# Shaping a minibinder against an ASCH domain

A lone tryptophan sits in a run of arginines on the surface of this target, an ASCH domain-containing protein from Actinomycetota. The binder is a helical miniprotein of 94 residues. Every structure and outcome here is a computed prediction, with no assay behind it.

Target: MLFERRLRDGIADGTITATLRRWRRPQVVAGRTYRTGAGLVEVTAVDPVQPEELTQADARAAGFGSVDELLGHLHGPSDGHLYLLHFRRVAGPDPREALAADDGLDDAGVAAIDLRLARLDHASTRGPWTAAALRAIADHPGVRAADLAATLGRDVPSFKADVRKLKALGLTESLEVGYRLSPRGAAYLTHRP

Starting binder: NLLEKYAGVSEETMNAIVDFGLILLAYDEDNPGQIDKEIIKELIIIVITFLVANGYMSYSLYDLESLDELDDEHLREILLQAIDEYEDYIDKSQ

A model of the two together, with the target as the first chain:
């Protein structure tokens, strides 16, 4: 969930606790945690509303001085419905960092990673690449990305973009120089030597 | 309008745009000053507009004027954030 830069401080310190969205159907789920660029928030409610139901308190909770200002910044499809989202700031690690640290893979977890890597390989115009990239990172932790890419016959920008996709799956970590497998990535490769 | 245009963009097309954005950011990091900042700003606008048009974000389009005032490091940060939110949107839409 991204927010305007001017709302960032209020998201980070937890003083902003609501936002108004216009959707054909809800795009967030109550009880789930989302990244905002200013920290993690847990959505506590997704309330369908009419414009006439919005209050000054709703506008303030969303970081606006009035309901008219709140409605004036509203986007979304013209045939959408209004949803007032309630949320709170959550202390703790980014879910992606927590995922990367979790090395407790069972057979279902390994199969889920297999499926995601297969999708990445299928989408590649250069052919399958994920196994070679993970192995190279496993064998050469902390090696400069340019040198690692060269061992794979890859140009540096496209290789770095692809490694970021592995990081998004919680399988790699970026170092000051180069990469390493995350605990999750290492556990995965133990099942897939 | 722009919002309606990007509301109907396919997942395949958006994934290609995002992949191009990631490649561009990786090149820019290693070759500072060689990438036109307008390309980075345009990619930010495309990804954010898609997310707003599909209701994943609120009001981010009106912050887009401030992009001209940002240095290269902040523009890279914003594009990476937008791409991260796009990936979350896709994961949660499946």
């Amino acid at each position: 969930m991204l927010f305007e830069r001017r709302l960032r401080d209020g998201i980070a310190d937890g003083t902003i606790t609501a936002t108004l969205r216009r959707w054909r159907r809800p795009q967030v789920v109550a009880g789930r945690t989302y990244r905002t660029g200013a920290g993690l928030v847990e959505v506590t409610a997704v309330d369908p509303v009419q414009p006439e139901e919005l209050t000054q308190a709703d506008a303030r909770a969303a970081g606006f001085g009035s309901v008219d200002e709140l409605l004036g910044h509203l986007h979304g499809p013209s045939d959408g419905h209004l949803y007032l989202l309630h949320f709170r700031r959550v202390a703790g690690p980014d879910p992606r960092e927590a995922l990367a640290a979790d090395d407790g893979l069972d057979d279902a977890g390994v199969a889920a990673i297999d499926l995601r890597l297969a999708r990445l390989d299928h989408a590649s115009t250069r052919g399958p690449w994920t196994a070679a990239a993970l192995r190279a990172i496993a064998d050469h932790p902390g090696v400069r990305a340019a040198d690692l890419a060269a061992t794979l016959g890859r140009d540096v920008p496209s290789f770095k973009a692809d490694v970021r996709k592995l990081k998004a799956l919680g399988l790699t970590e970026s170092l000051e120089v180069g990469y390493r497998l995350s605990p999750r990535g290492a556990a995965y490769l133990t099942h897939r030597p | 309008n722009l919002l309606e245009k990007y509301a109907g963009v396919s997942e395949e097309t958006m994934n290609a745009i995002v992949d191009f954005g990631l490649i561009l950011l990786a090149y820019d990091e290693d070759n500072p000053g060689q990438i036109d900042k307008e390309i980075i700003k345009e990619l930010i606008i495309i990804v954010i507009t898609f997310l707003v048009a599909n209701g994943y974000m609120s009001y981010s389009l009106y912050d887009l004027e401030s992009l001209d005032e940002l240095d290269d490091e902040h523009l890279r940060e914003i594009l990476l954030q937008a791409i991260d939110e796009y990936e979350d949107y896709i994961d949660k839409s499946q």

Initially, the binder's second helix lies against target P157 to K165, its middle reaches target W23 and H75, and its fifth helix meets several target arginines. Each candidate applies a script's choice of binder mutations to the incumbent, the best design so far.

1. The first candidate combines D19E and Y56V. Binder D19 forms a salt bridge with target K165 near the like-charged D162, while Y56 hydrogen-bonds through its backbone to target R21. The pair is predicted to be damaging, and the starting design stays. No reliable bound arrangement emerges, so neither mutation can be singled out.

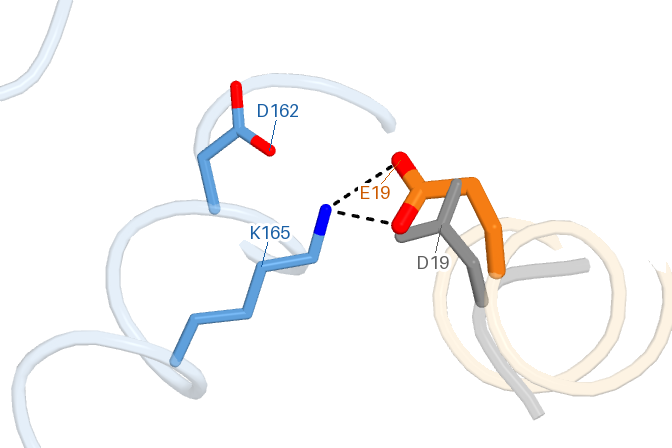
D19E beside target D162 and K165, with the old side chain gray, the new one orange and target residues blue. In every panel, a dashed line is a polar contact in that particular model; the description keeps to bonds found in a majority of the models.

2. Next come L70F and L80E. Binder L70 grazes target R5, and L80 rests against target R164. Predicted affinity is higher, making this the incumbent. The binder shifts, and neither new side chain keeps a steady hold on the target, so direct contacts do not explain the gain.

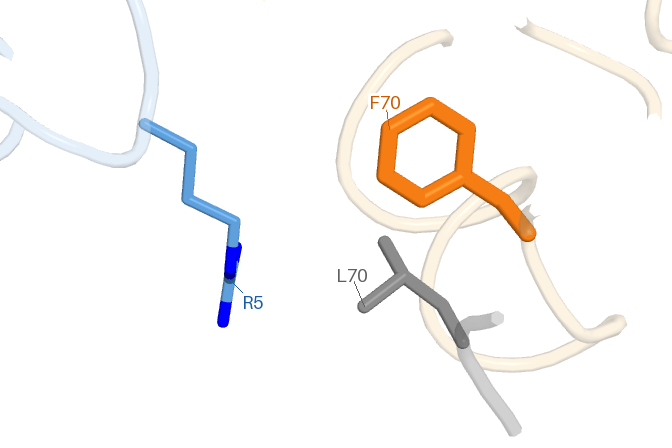
L70F with target R5.

3. A26G and K92L alter an alanine nestled against target P157 and K160 and a lysine that now has no stable partner. The calculation strongly disfavors them. It cannot place the binder with confidence, perhaps because glycine removes a snug methyl group and loosens the helix, though K92L may contribute.

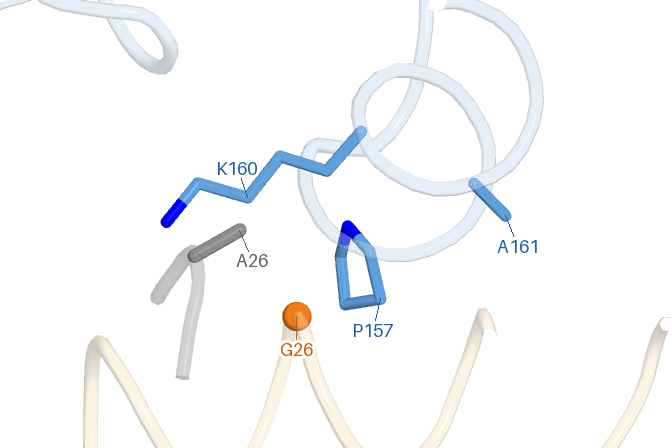
A26G with target P157, K160 and A161.

4. E77D and D84R change two acids on the fifth helix: E77 pairs with target R5, and D84 with target R96 and R164. The result is a predicted gain, and both mutations are kept. The binder moves again, leaving its D77 without a steady contact. R84 lies along target R96 despite their like charges and forms a salt bridge with target D94, while binder E80 picks up R164. This reshuffling of charge partners may be the benefit.

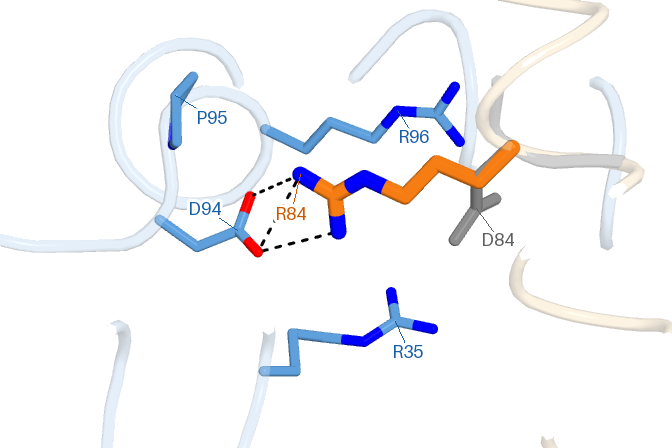
D84R with target R35, D94, P95 and R96, the old binder superimposed on the new pose.

5. This candidate carries E69K and H74D. Binder E69 only brushes target G76, and H74 has no consistent partner. The combination is predicted to be advantageous and becomes the incumbent. In a shifted pose, K69 leans on target H75, while D74 hydrogen-bonds to the backbone of target R5 and pairs with R8. Binder Q81 also gains bonds to the backbone of target R35 and G37. An acid plausibly suits the arginines here, although the credit is shared.

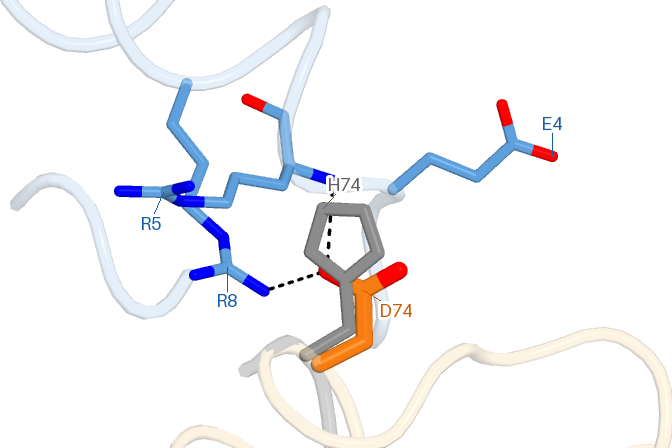
H74D with target E4, R5 and R8, the old binder superimposed on the new pose.

6. A26L is tried with E85Q. The alanine still touches target P157 and K160, and binder E85 lies against target R35. A large predicted loss follows, with no dependable model of the complex. Leucine may be too bulky for the space, and glutamine gives up a negative charge beside an arginine.

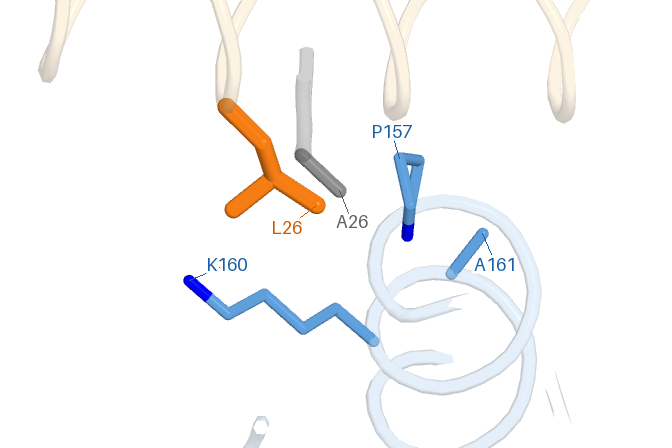
A26L with target P157, K160 and A161.

7. I23L and E73V replace an isoleucine touching target P157 and a glutamate bridged to target R5. Predicted affinity is much lower. Both new residues still touch those partners, but valine cannot form the salt bridge, and binder Q81 loses its bonds to target R35 and G37. The missing charge is a reasonable suspect.

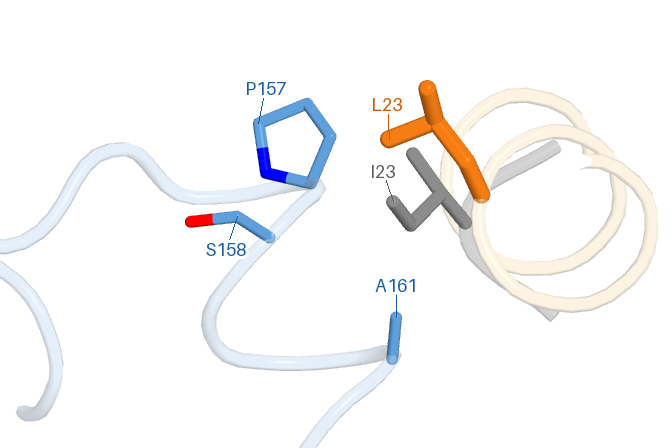
I23L with target P157, S158 and A161.

8. Here the mutations are L22R and E73Q. Binder L22 sits against target A161, R164 and K165, while E73 pairs with target R5. The calculation disfavors this candidate. The new arginine keeps the leucine's neighbors but brings positive charge up to R164 and K165. Glutamine touches R5 without a salt bridge, so unsuitable electrostatics could matter at both sites.

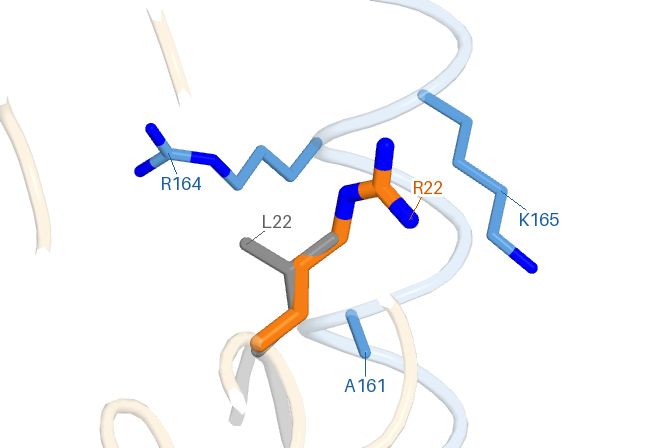
L22R with target A161, R164 and K165.

9. Y62E and E73D change a tyrosine resting on target P77 and, again, the glutamate paired with target R5. This candidate is favored by the calculation and takes over as incumbent. Binder E62 lies against target W23, R24, Q27 and P77, hydrogen-bonding to Q27 and the R24 backbone. Binder D63 gains a hydrogen bond to W23, and D73 preserves the R5 salt bridge. The broader polar network probably helps, though neither mutation is tested alone.

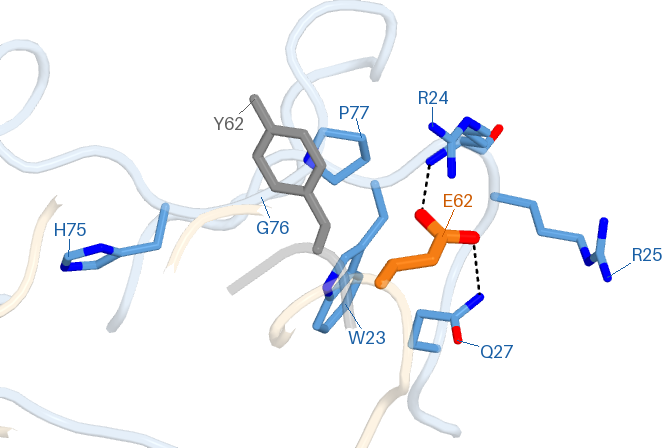
Y62E with target W23, R24, R25, Q27, H75, G76 and P77.

10. D88P and D91F replace aspartates that form salt bridges with target R96 and R116, respectively. They are predicted to be severely damaging. P88 hardly reaches R96, and F91 settles against target R119 and L120. Both bridges disappear, and proline may also distort the fifth helix.

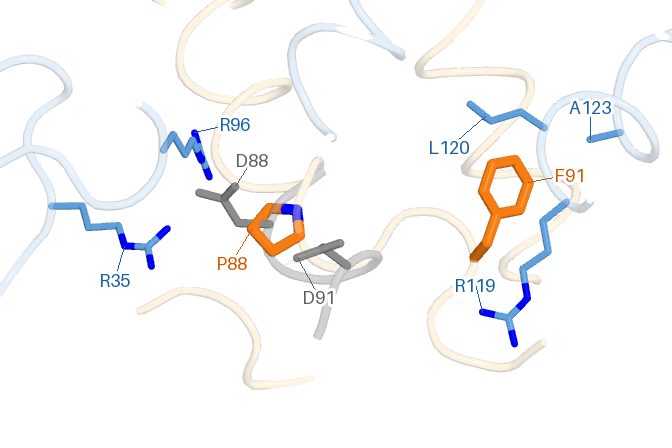
D91F and D88P with target R35, R96, R119, L120 and A123, the old binder superimposed on the new pose.

11. D91F returns with S58D. Binder D91 pairs with target R116, while S58 hydrogen-bonds to the backbone of target M1 and R35. The predicted loss is large. D58 trades those bonds for a salt bridge with target R32 and contact with Y34, and F91 holds R116 only through its backbone. The new bridge apparently cannot make up for what is lost.

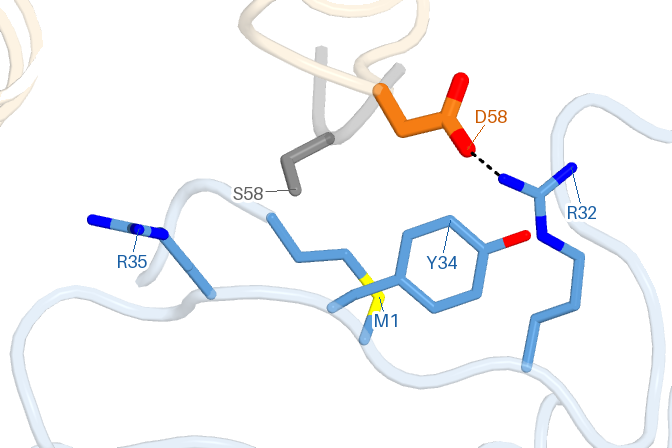
S58D with target M1, R32, Y34 and R35.

12. D19P and Q94M change the aspartate paired with target K165 and the terminal glutamine hydrogen-bonded to target R119. Predicted affinity is lower. Proline makes no steady contact, and methionine merely rests against R119. Losing these polar links could explain the result, as could proline's strain on the second helix.

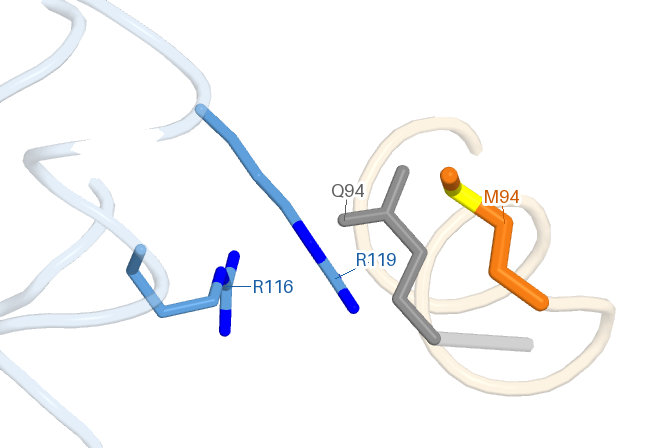
Q94M with target R116 and R119.

13. E87L accompanies D91F. Binder E87 bridges to target R96 and R164, and D91 to target R116. The calculation disfavors the pair. L87 finds target K165 and A168, while F91 touches target R116, L120 and L169. These added nonpolar contacts seem insufficient to replace the original salt bridges, even with new ones forming elsewhere.

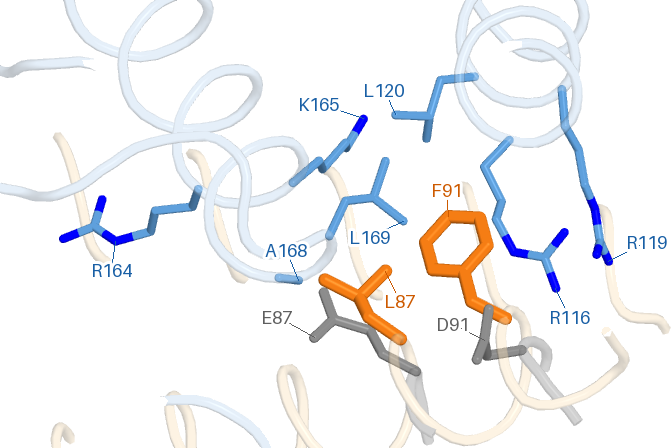
D91F and E87L with target R116, R119, L120, R164, K165, A168 and L169.

14. D30L and D63E replace the partner of target K160 and the aspartate hydrogen-bonded to target W23. The outcome is a steep predicted loss. L30 touches target V156 and P157 instead, and the longer E63 turns to target M1 and L2. Charge may matter at the first position and reach at the second.

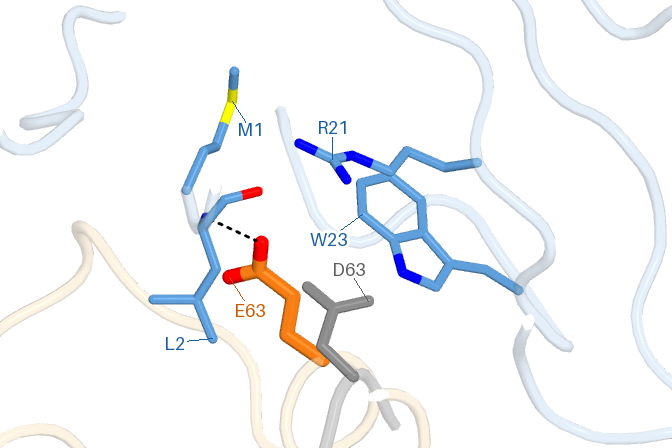
D63E with target M1, L2, R21 and W23.

15. A26S comes with F70I. Binder A26 touches target P157 and K160, and F70 by now lies against target E4 and H75. Predicted affinity is far lower. The binder shifts, with S26 retaining only P157 and I70 just skimming H75. Serine may be too polar for this close fit, or isoleucine a poor substitute for the broad ring.

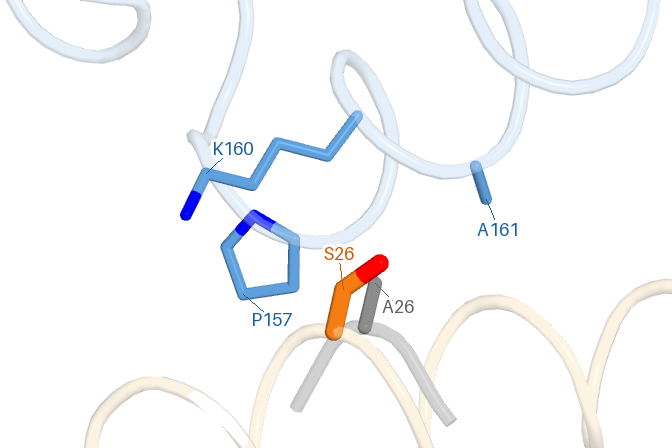
A26S with target P157, K160 and A161.

16. D74L and E85D alter an aspartate that bonds to the target R5 backbone beside the like-charged E4, and a glutamate lying against target R35. The pair is predicted to be damaging. D85 gains a salt bridge with R35, but L74, still touching E4, loses the hydrogen bond. That bond may be worth more than relief from charge repulsion.

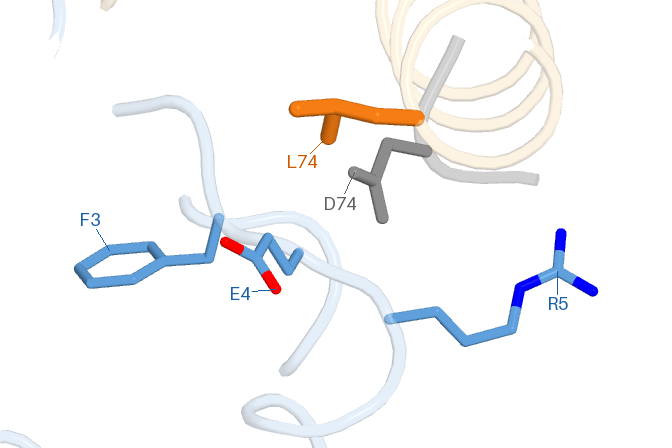
D74L with target F3, E4 and R5.

The best design overall is candidate 9, which carries Y62E, E69K, L70F, E73D, H74D, E77D, L80E and D84R. Its modelled interface is confident, and its predicted affinity is far higher than at the start.

Final binder: NLLEKYAGVSEETMNAIVDFGLILLAYDEDNPGQIDKEIIKELIIIVITFLVANGYMSYSLEDLESLDKFDDDDLRDILEQAIREYEDYIDKSQ

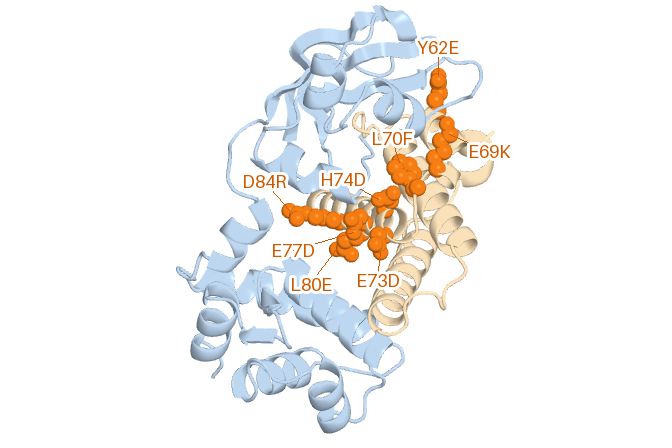
The final complex, with the target pale blue, the binder pale orange and side chains that differ from the start as orange spheres.

What does this target want? Because mutations come in pairs, preferences at single positions remain inferences, but the predictions favor a largely acidic binder face. Binder D73 meets target R5, E80 and E87 meet R164, D88 meets R96, and D91 meets R116. On the second helix, binder D19 and D30 pair with target K165 and K160. Positive charge is accommodated locally, at binder R84 beside target D94 and at K69 against target H75.

The predictions also favor hydrogen-bonding side chains at binder S58, E62, D63 and D74, which engage the target's backbone and its W23 region. Nonpolar contact comes from binder L22 against target A161, I23 and the small A26 against target P157, and the aromatic F70 against target H75.

The calculation argues against trading salt-bridging acids for neutral or greasy residues, putting proline in the contacting helices, or placing arginine at binder position 22. It also favors leaving A26 alone, since candidates with glycine, leucine or serine there all show large predicted losses.